# Supplementary Note: Stepwise Substitutions in a Nanobody against an ABC Transporter Domain

## The target surface and the starting design

The nanobody covers a largely nonpolar patch where loops meet the ends of helices and strands, with a few polar groups and exposed backbone at its edge. The target is an ABC transporter domain-containing protein, a member of a family that uses ATP to drive transport. Every structure and outcome below is computed; no laboratory measurement of binding supports any of them.

Target sequence: MSVLAAEHLHLTFPKQIVPVLQDINLKIAEGSLTVILGESGCGKTTLLNILAGFQAPSLGRITLDHEVVTAPDARRAVVFQDHALLPWLNVSENIGFALQLKGLKAQEIQQQVDAILKIVGLSHVAQANIWELSGGMKQRVGIARALISHAAFILLDEPFAALDAFTRETMQQLVLDLWIEQNKSFFLITHEIEEALLLSNQLVLMTARPGKIVETLKLDFADRYNQGESIRAIKSDPKFIQLREQLFERLRVQKQAGHEVAV

Starting nanobody sequence: DVQLVESGGGLVQAGGSLGLSCAASGTSDDNNFMGWYRQAPGKQREMVATSSSDRSAFYADSAKGRFTISRDNAKNTVYLQMNSLKPEDTAVYYCNYYGVLPNGQFPAYWGQGTQVTVSS

Residues are numbered sequentially along each chain, not by an antibody scheme.

In the starting model, the binder's Phe33 (CDR1), Met47 (framework), Thr50 and Phe58 (both CDR2) gather around the target's Trp88. CDR3 supplies most of the remaining interface. Its Tyr98 meets target Ala84, Leu86 and Trp88; Val100 meets Phe97 and Leu101; Leu101 meets Phe54 and Pro72. Binder Asn103 and Gln105 hydrogen-bond through their side chains to the backbone of target Asp73 and Val78. Binder Phe106 lies against target Leu86, Phe97 and Arg145, and Pro107 against Phe54 and Phe80.

Each step is compared with the baseline, the best design so far.

## Step 1: T50W + N103M

This step enlarges a CDR2 side chain and replaces a polar CDR3 one. T50W + N103M is predicted to destabilize the complex severely, and the baseline stays. Before the change, binder Thr50 touches the target's Trp88, while Asn103 contacts Asp73 and Ala74 and hydrogen-bonds to the Asp73 backbone. The new model is too uncertain to show replacement contacts. Methionine cannot make the side-chain hydrogen bond of asparagine, which may contribute, but the two effects are not separated.

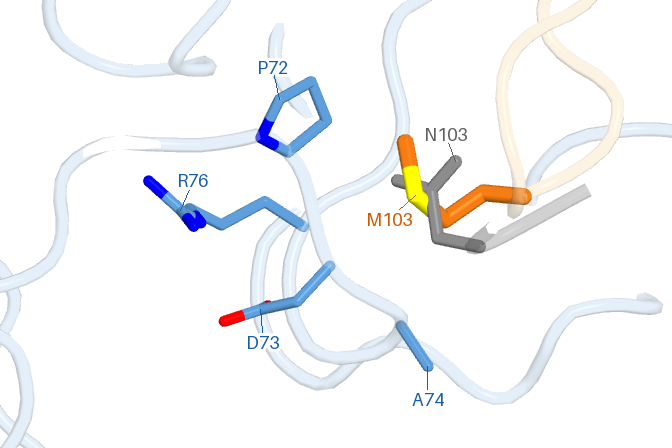
Close-up of N103M, old side chain gray and new one orange, with target residues Pro72, Asp73, Ala74 and Arg76 in blue. Only one of the repeated predictions is pictured each time, with dashes for its possible hydrogen bonds; a bond that most other predictions lack is treated as absent in the text.

## Step 2: F33W + F106M + Y109I

Here one aromatic residue in CDR1 and two in CDR3 change. F33W + F106M + Y109I is far inferior by the score, so the baseline is retained. Binder Phe33 had rested on target Trp88 and Phe97, and Phe106 on Leu86, Phe97 and Arg145; Tyr109 only grazed Phe54. No reliable new interface emerges. Two of the substitutions remove aromatic rings, a plausible cost, though no single one can be blamed.

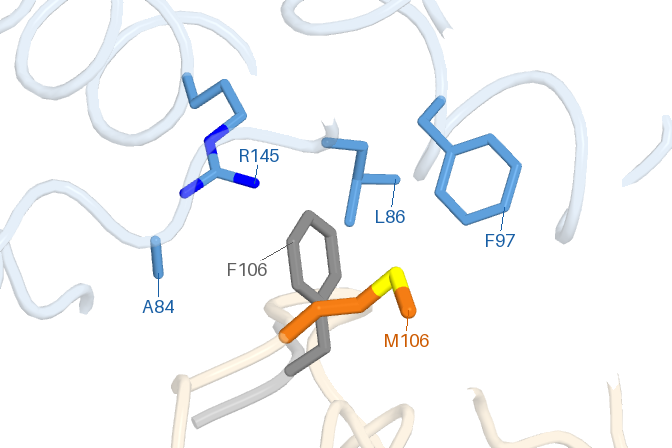
Close-up of F106M, with target residues Ala84, Leu86, Phe97 and Arg145.

## Step 3: F106A + P107L

Two neighboring CDR3 residues change, one becoming smaller and the other larger. F106A + P107L is predicted to destabilize the complex by a large margin and is not carried forward. In the baseline, binder Phe106 covers target Leu86, Phe97 and Arg145, while Pro107 sits against Phe54 and Phe80. The new placement is not dependable enough to compare. Alanine offers much less nonpolar surface than phenylalanine, which could explain part of the loss.

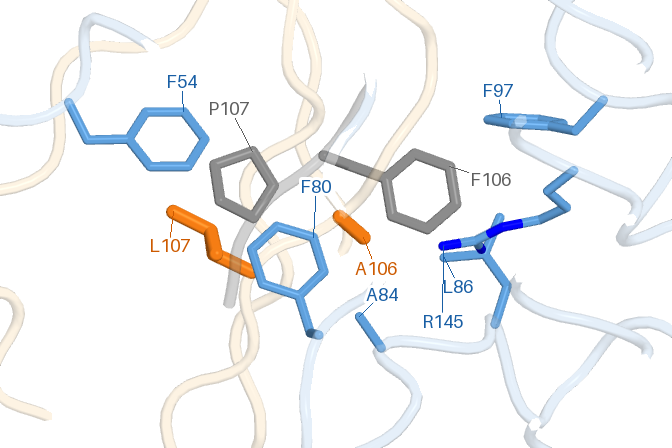
Close-up of F106A + P107L, with target residues Phe54, Phe80, Ala84, Leu86, Phe97 and Arg145.

## Step 4: F33Y + F58Y + L101F

Two phenylalanines, in CDR1 and CDR2, gain hydroxyl groups, and a CDR3 leucine becomes aromatic. F33Y + F58Y + L101F is predicted to stabilize the complex and becomes the new baseline. Binder Tyr33 and Tyr58 both keep Trp88 of the target, although position 33 gives up Phe97. Binder Phe101 retains Phe54 and Pro72, and Gln105 now reaches Phe54 as well. The larger aromatic surface at 101 may help, but the gain belongs to the combination.

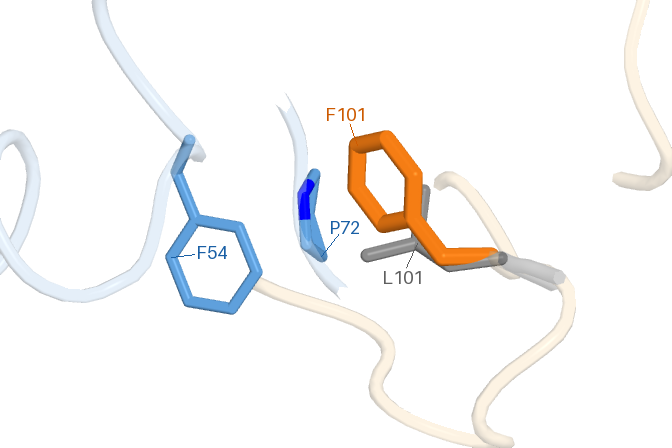
Close-up of L101F, with target residues Phe54 and Pro72.

## Step 5: F101L + F106V

Both substitutions replace a CDR3 phenylalanine with a smaller aliphatic residue. F101L + F106V scores level with the baseline, which remains in place. Binder Leu101 still meets target Phe54 and Pro72. Val106 keeps Phe97 but loses Ala84, Leu86 and Arg145, and binder Gln105 and Pro107 withdraw from Phe54. The shorter contact list does not explain the unchanged score.

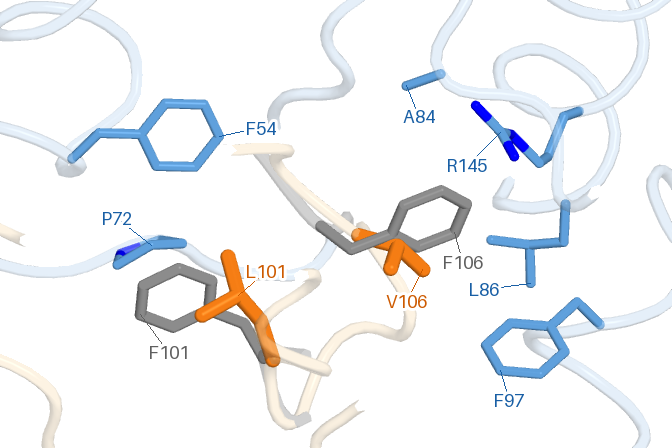
Close-up of F101L + F106V, with target residues Phe54, Pro72, Ala84, Leu86, Phe97 and Arg145.

## Step 6: F101W + Q105F

A larger aromatic residue enters at 101, and a polar side chain becomes aromatic at 105, both in CDR3. F101W + Q105F is inferior by the score, and the baseline stands. Binder Trp101 keeps target Pro72 but not Phe54. Phe105 gains Ala84, Leu86, Phe97 and Arg145, yet forfeits Phe54, Ala77 and the hydrogen bond to the Val78 backbone. Binder Asn103 moves its own hydrogen bond from the Asp73 backbone to that of Ala74. Losing glutamine's polar group may outweigh the added nonpolar contact.

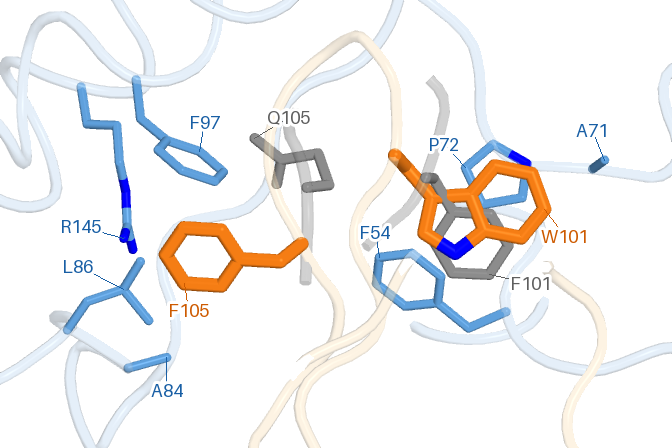
Close-up of F101W + Q105F, with target residues Phe54, Ala71, Pro72, Ala84, Leu86, Phe97 and Arg145.

## Step 7: G104S + Q105Y + Y109L

This set alters three CDR3 positions. G104S + Q105Y + Y109L is predicted to destabilize the complex strongly and is set aside. The binder settles differently on the target: Tyr105 contacts Ala84 but loses Phe54, Ala77 and the hydrogen bond to the Val78 backbone. Binder Asn103 also leaves Asp73, and Met47 leaves Pro87. Ser104 and Leu109 add little. The lost polar contacts are a reasonable explanation, with no one substitution isolated.

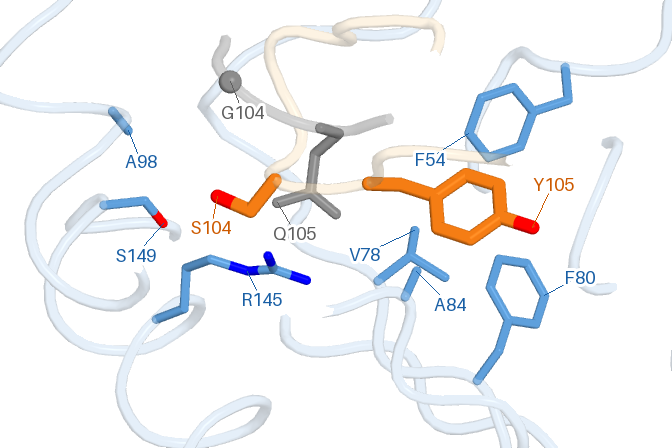
Close-up of G104S + Q105Y, with target residues Phe54, Val78, Phe80, Ala84, Ala98, Arg145 and Ser149.

## Step 8: Y33M + F101W

CDR1 exchanges an aromatic side chain for a flexible one, while CDR3 receives a bulkier ring. Y33M + F101W is far inferior by the score; the baseline is unchanged. Binder Met33 touches target Leu86, Trp88 and Phe97, more than Tyr33 did, but the binding pose moves. Trp101 loses Phe54, Met47 loses Pro87, and Gln105 loses Ala77. A new hydrogen bond between binder Asp54 and target Gln100 does not rescue the score. Tryptophan's bulk may disfavor the original arrangement.

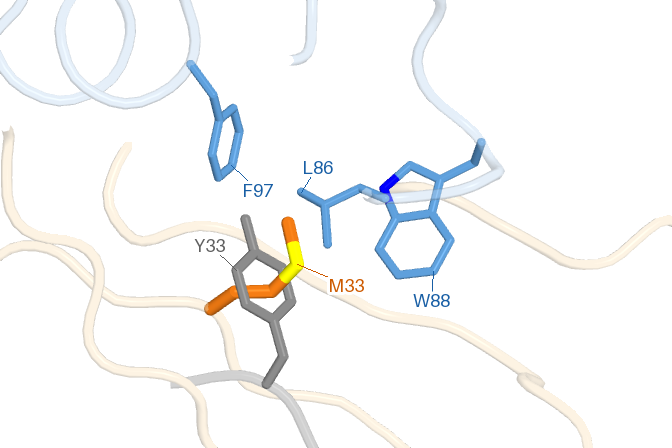
Close-up of Y33M, with target residues Leu86, Trp88 and Phe97.

## Step 9: Y58R + Y109F

CDR2 gains a positive charge, and a CDR3 tyrosine loses its hydroxyl. Y58R + Y109F is predicted to destabilize the complex, so neither substitution is kept. Binder Arg58 still lies against the target's Trp88, and Tyr98 gains a hydrogen bond to the Leu85 backbone. Phe109 loses the slight contact with Phe54. Replacing a neutral aromatic residue with a charged one beside tryptophan may be unfavorable, but the contacts alone do not settle the matter.

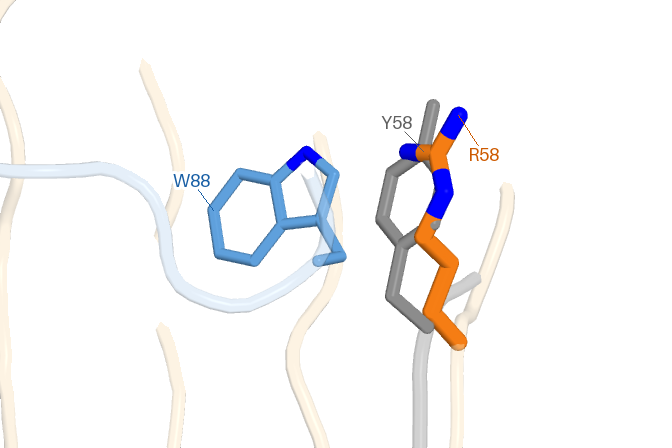
Close-up of Y58R, with target residue Trp88.

## Step 10: Y33F + Y58F + F101Q

Two tyrosines lose their hydroxyls, and the CDR3 phenylalanine becomes polar. Y33F + Y58F + F101Q proves inferior by the score and leaves the baseline as it was. Binder Phe33 keeps target Trp88 and adds Phe97; Phe58 keeps Trp88. Gln101 holds Pro72 but loses Phe54, which binder Gln105 also leaves. A polar side chain probably suits this nonpolar spot less well than phenylalanine, though the tyrosine changes may contribute.

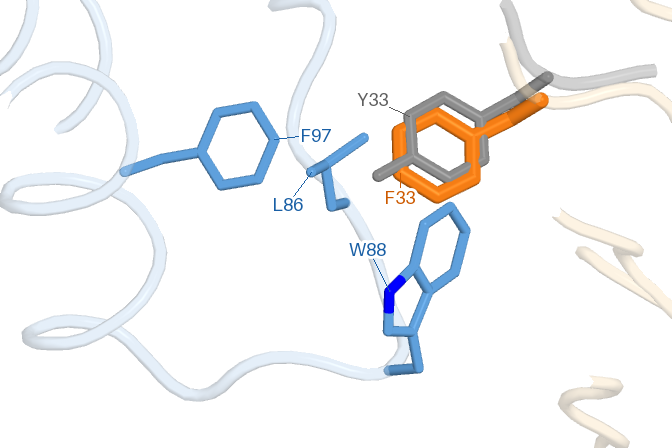
Close-up of Y33F, with target residues Leu86, Trp88 and Phe97.

## Step 11: N31F + V100I + P107L

All three substitutions, one in CDR1 and two in CDR3, introduce larger nonpolar side chains. N31F + V100I + P107L leaves the score essentially unchanged and does not replace the baseline. Binder Ile100 maintains contact with target Phe97, and Leu107 with Phe54 and Phe80. Phe31 loses only a marginal touch on Leu101, while binder Phe106 gives up Phe97. The largely preserved nonpolar contacts fit the neutral result.

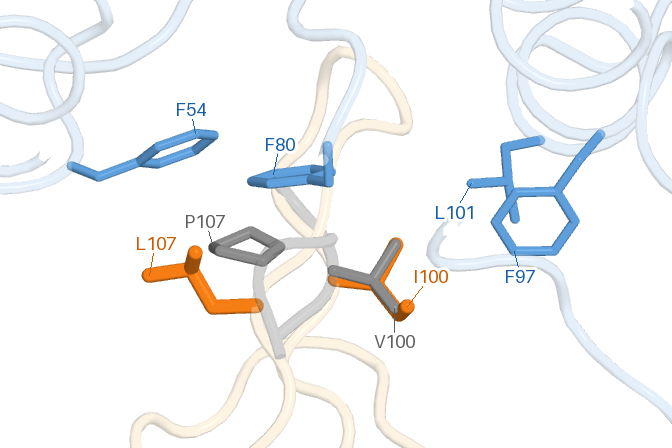
Close-up of V100I + P107L, with target residues Phe54, Phe80, Phe97 and Leu101.

## Step 12: Y98I + A108F

One CDR3 position loses an aromatic ring and another gains one. Y98I + A108F is superior by the score and becomes the new baseline. Binder Tyr98 had contacted target Ala84 and Leu86; Ile98 only brushes Leu86 and Trp88. Phe108, by contrast, covers Ala84 and Leu86, where Ala108 had merely neared Asp82. The added ring may compensate for the one removed, but the pair is not tested separately.

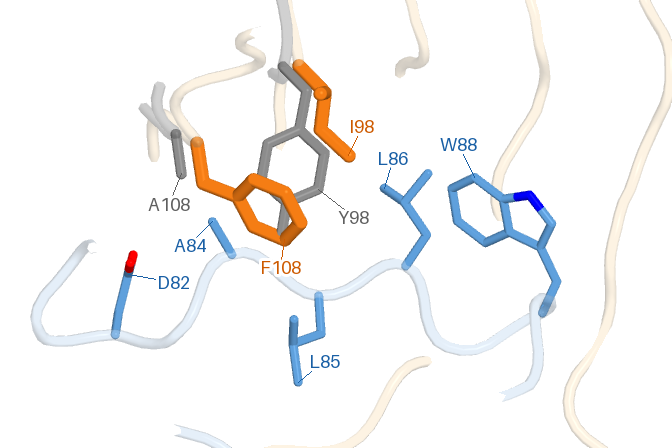
Close-up of Y98I + A108F, with target residues Asp82, Ala84, Leu85, Leu86 and Trp88.

## Step 13: N31F + P107L

This pair revisits CDR1 and CDR3 in the updated baseline. N31F + P107L is again neutral by the score, and the baseline continues. Binder Leu107 reproduces proline's contacts with target Phe54 and Phe80, while Phe31 finds no lasting partner. Phe106 gains Ala84 as Gln105 loses Phe54. Leucine's nonpolar side chain appears to be an adequate substitute for proline here.

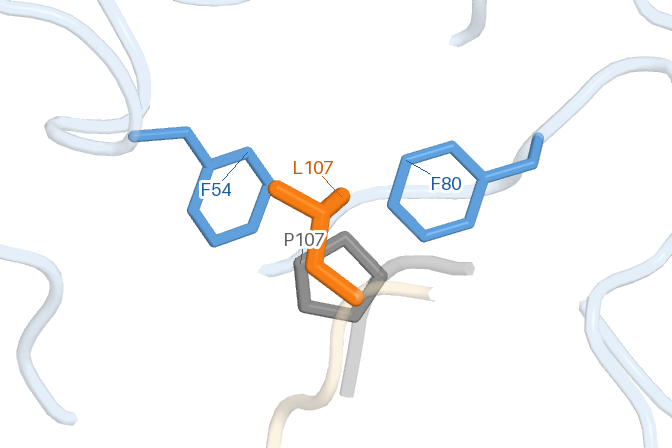
Close-up of P107L, with target residues Phe54 and Phe80.

## Step 14: Y58F + Q105L + F108M

CDR2 loses a hydroxyl, and CDR3 exchanges one polar and one aromatic residue for aliphatic side chains. Y58F + Q105L + F108M is predicted to destabilize the complex greatly and is rejected. Binder Phe58 keeps target Trp88. Leu105 meets Phe54 and Phe80 but loses Ala77 and the hydrogen bond to the Val78 backbone; Met108 loses Ala84 and Leu86. Binder Asn103 also loses its bond to the Asp73 backbone. Reduced polar pairing is a likely contributor.

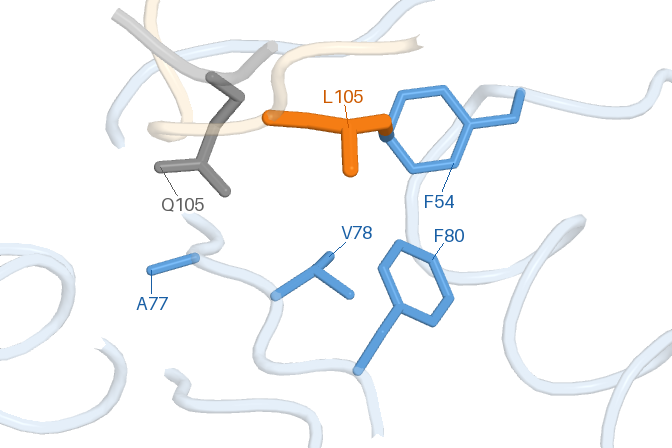
Close-up of Q105L, with target residues Phe54, Ala77, Val78 and Phe80.

## Step 15: S53T + F106P

A small CDR2 change accompanies the replacement of a CDR3 aromatic residue by proline. S53T + F106P is predicted to stabilize the complex and supplies the next baseline. Neither Ser53 nor Thr53 holds a target contact. Binder Pro106 keeps target Leu86 and Phe97 but releases Arg145; Ile98 now engages Leu86 and Trp88 more fully. Asn103 loses its hydrogen bond to the Asp73 backbone. Proline's nonpolar surface fits the retained contacts, but they do not fully explain the gain.

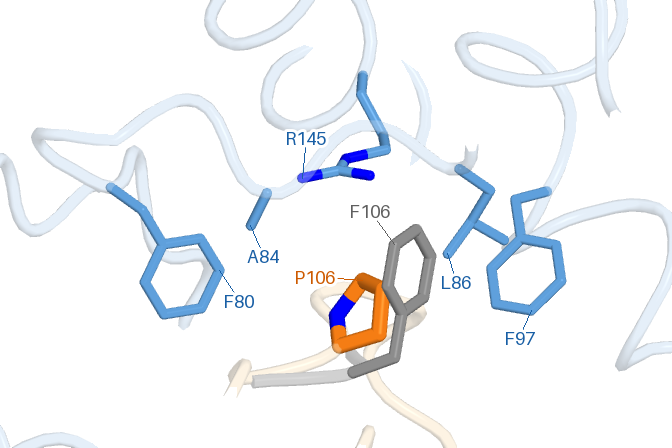
Close-up of F106P, with target residues Phe80, Ala84, Leu86, Phe97 and Arg145.

## Step 16: Y58F + P107G + F108R

CDR2 loses a hydroxyl, while CDR3 loses a proline and exchanges an aromatic ring for a charged chain. Y58F + P107G + F108R is far inferior by the score, so the baseline remains. The binder shifts on the target. Phe58 keeps Trp88, but Gly107 abandons Phe54 and Phe80, and Arg108 only skims Ala84 and Leu86. Binder Asn103 loses its hydrogen bond to the Arg76 backbone. Less nonpolar surface at 107 and 108 plausibly contributes to the loss.

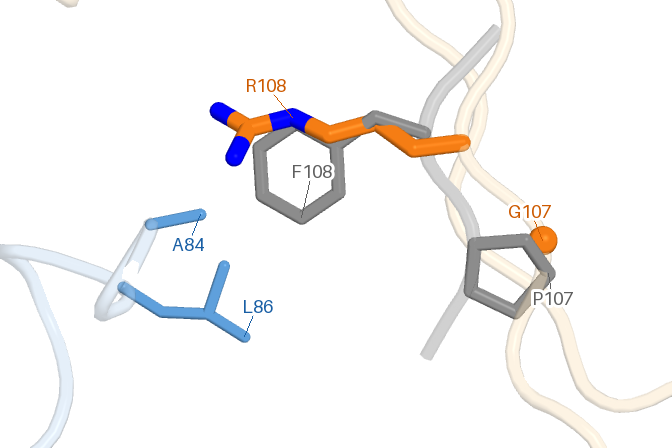
Close-up of P107G + F108R, with the old binder laid onto the new pose and target residues Ala84 and Leu86 shown.

## The final design

The overall best is the Step 15 design, which carries F33Y + S53T + F58Y + Y98I + L101F + F106P + A108F relative to the start. It is far superior to the starting design by the score, and its modelled interface is confident.

Final nanobody sequence: DVQLVESGGGLVQAGGSLGLSCAASGTSDDNNYMGWYRQAPGKQREMVATSSTDRSAYYADSAKGRFTISRDNAKNTVYLQMNSLKPEDTAVYYCNYIGVFPNGQPPFYWGQGTQVTVSS

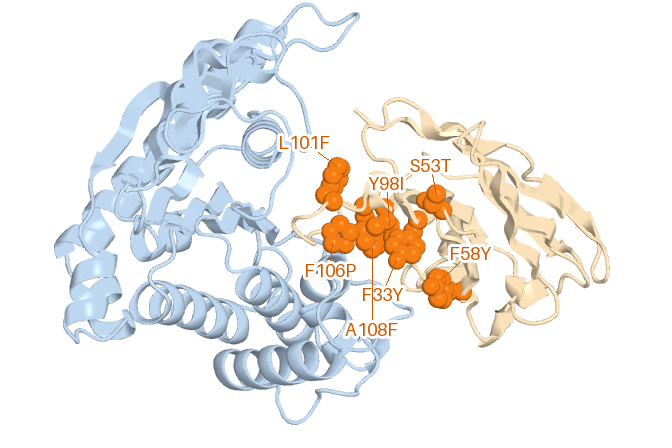
The whole final complex, with the target pale blue, the binder pale orange and the side chains that differ from the start shown as orange spheres.

## What this target wants from a binder

The predictions favor a nonpolar CDR3 surface, supported by aromatic residues around the target's Trp88. Binder Tyr33 and Tyr58 fill that role, with Met47 and Thr50 alongside. Phenylalanine also keeps the Trp88 contact at both positions, so the value of the hydroxyls remains unproven. Arginine at 58 appears only in a losing pair.

At binder position 101, phenylalanine or leucine can cover target Phe54 and Pro72; tryptophan and glutamine both lose Phe54 and occur only in inferior combinations. Position 107 accepts proline or leucine against Phe54 and Phe80, whereas glycine loses both contacts. Phenylalanine at 108 suits Ala84 and Leu86 better than methionine or arginine appears to, although those alternatives were tested alongside other changes. Isoleucine at 98 works with Phe108.

Position 106 resists a simple size rule: proline belongs to a winning pair and valine to a neutral one, while alanine and methionine appear in heavily losing sets.

Polar side chains matter at the edge. Asn103 can hydrogen-bond to exposed target backbone, and its one replacement, methionine, comes with a large predicted loss. Gln105 is best retained: phenylalanine, tyrosine and leucine all lose its hydrogen bond to the Val78 backbone and all fall in losing combinations. That bond is absent from the final model's listed contacts, however, where Gln105 instead rests on Ala77, Val78 and Phe80, so its exact contribution remains uncertain.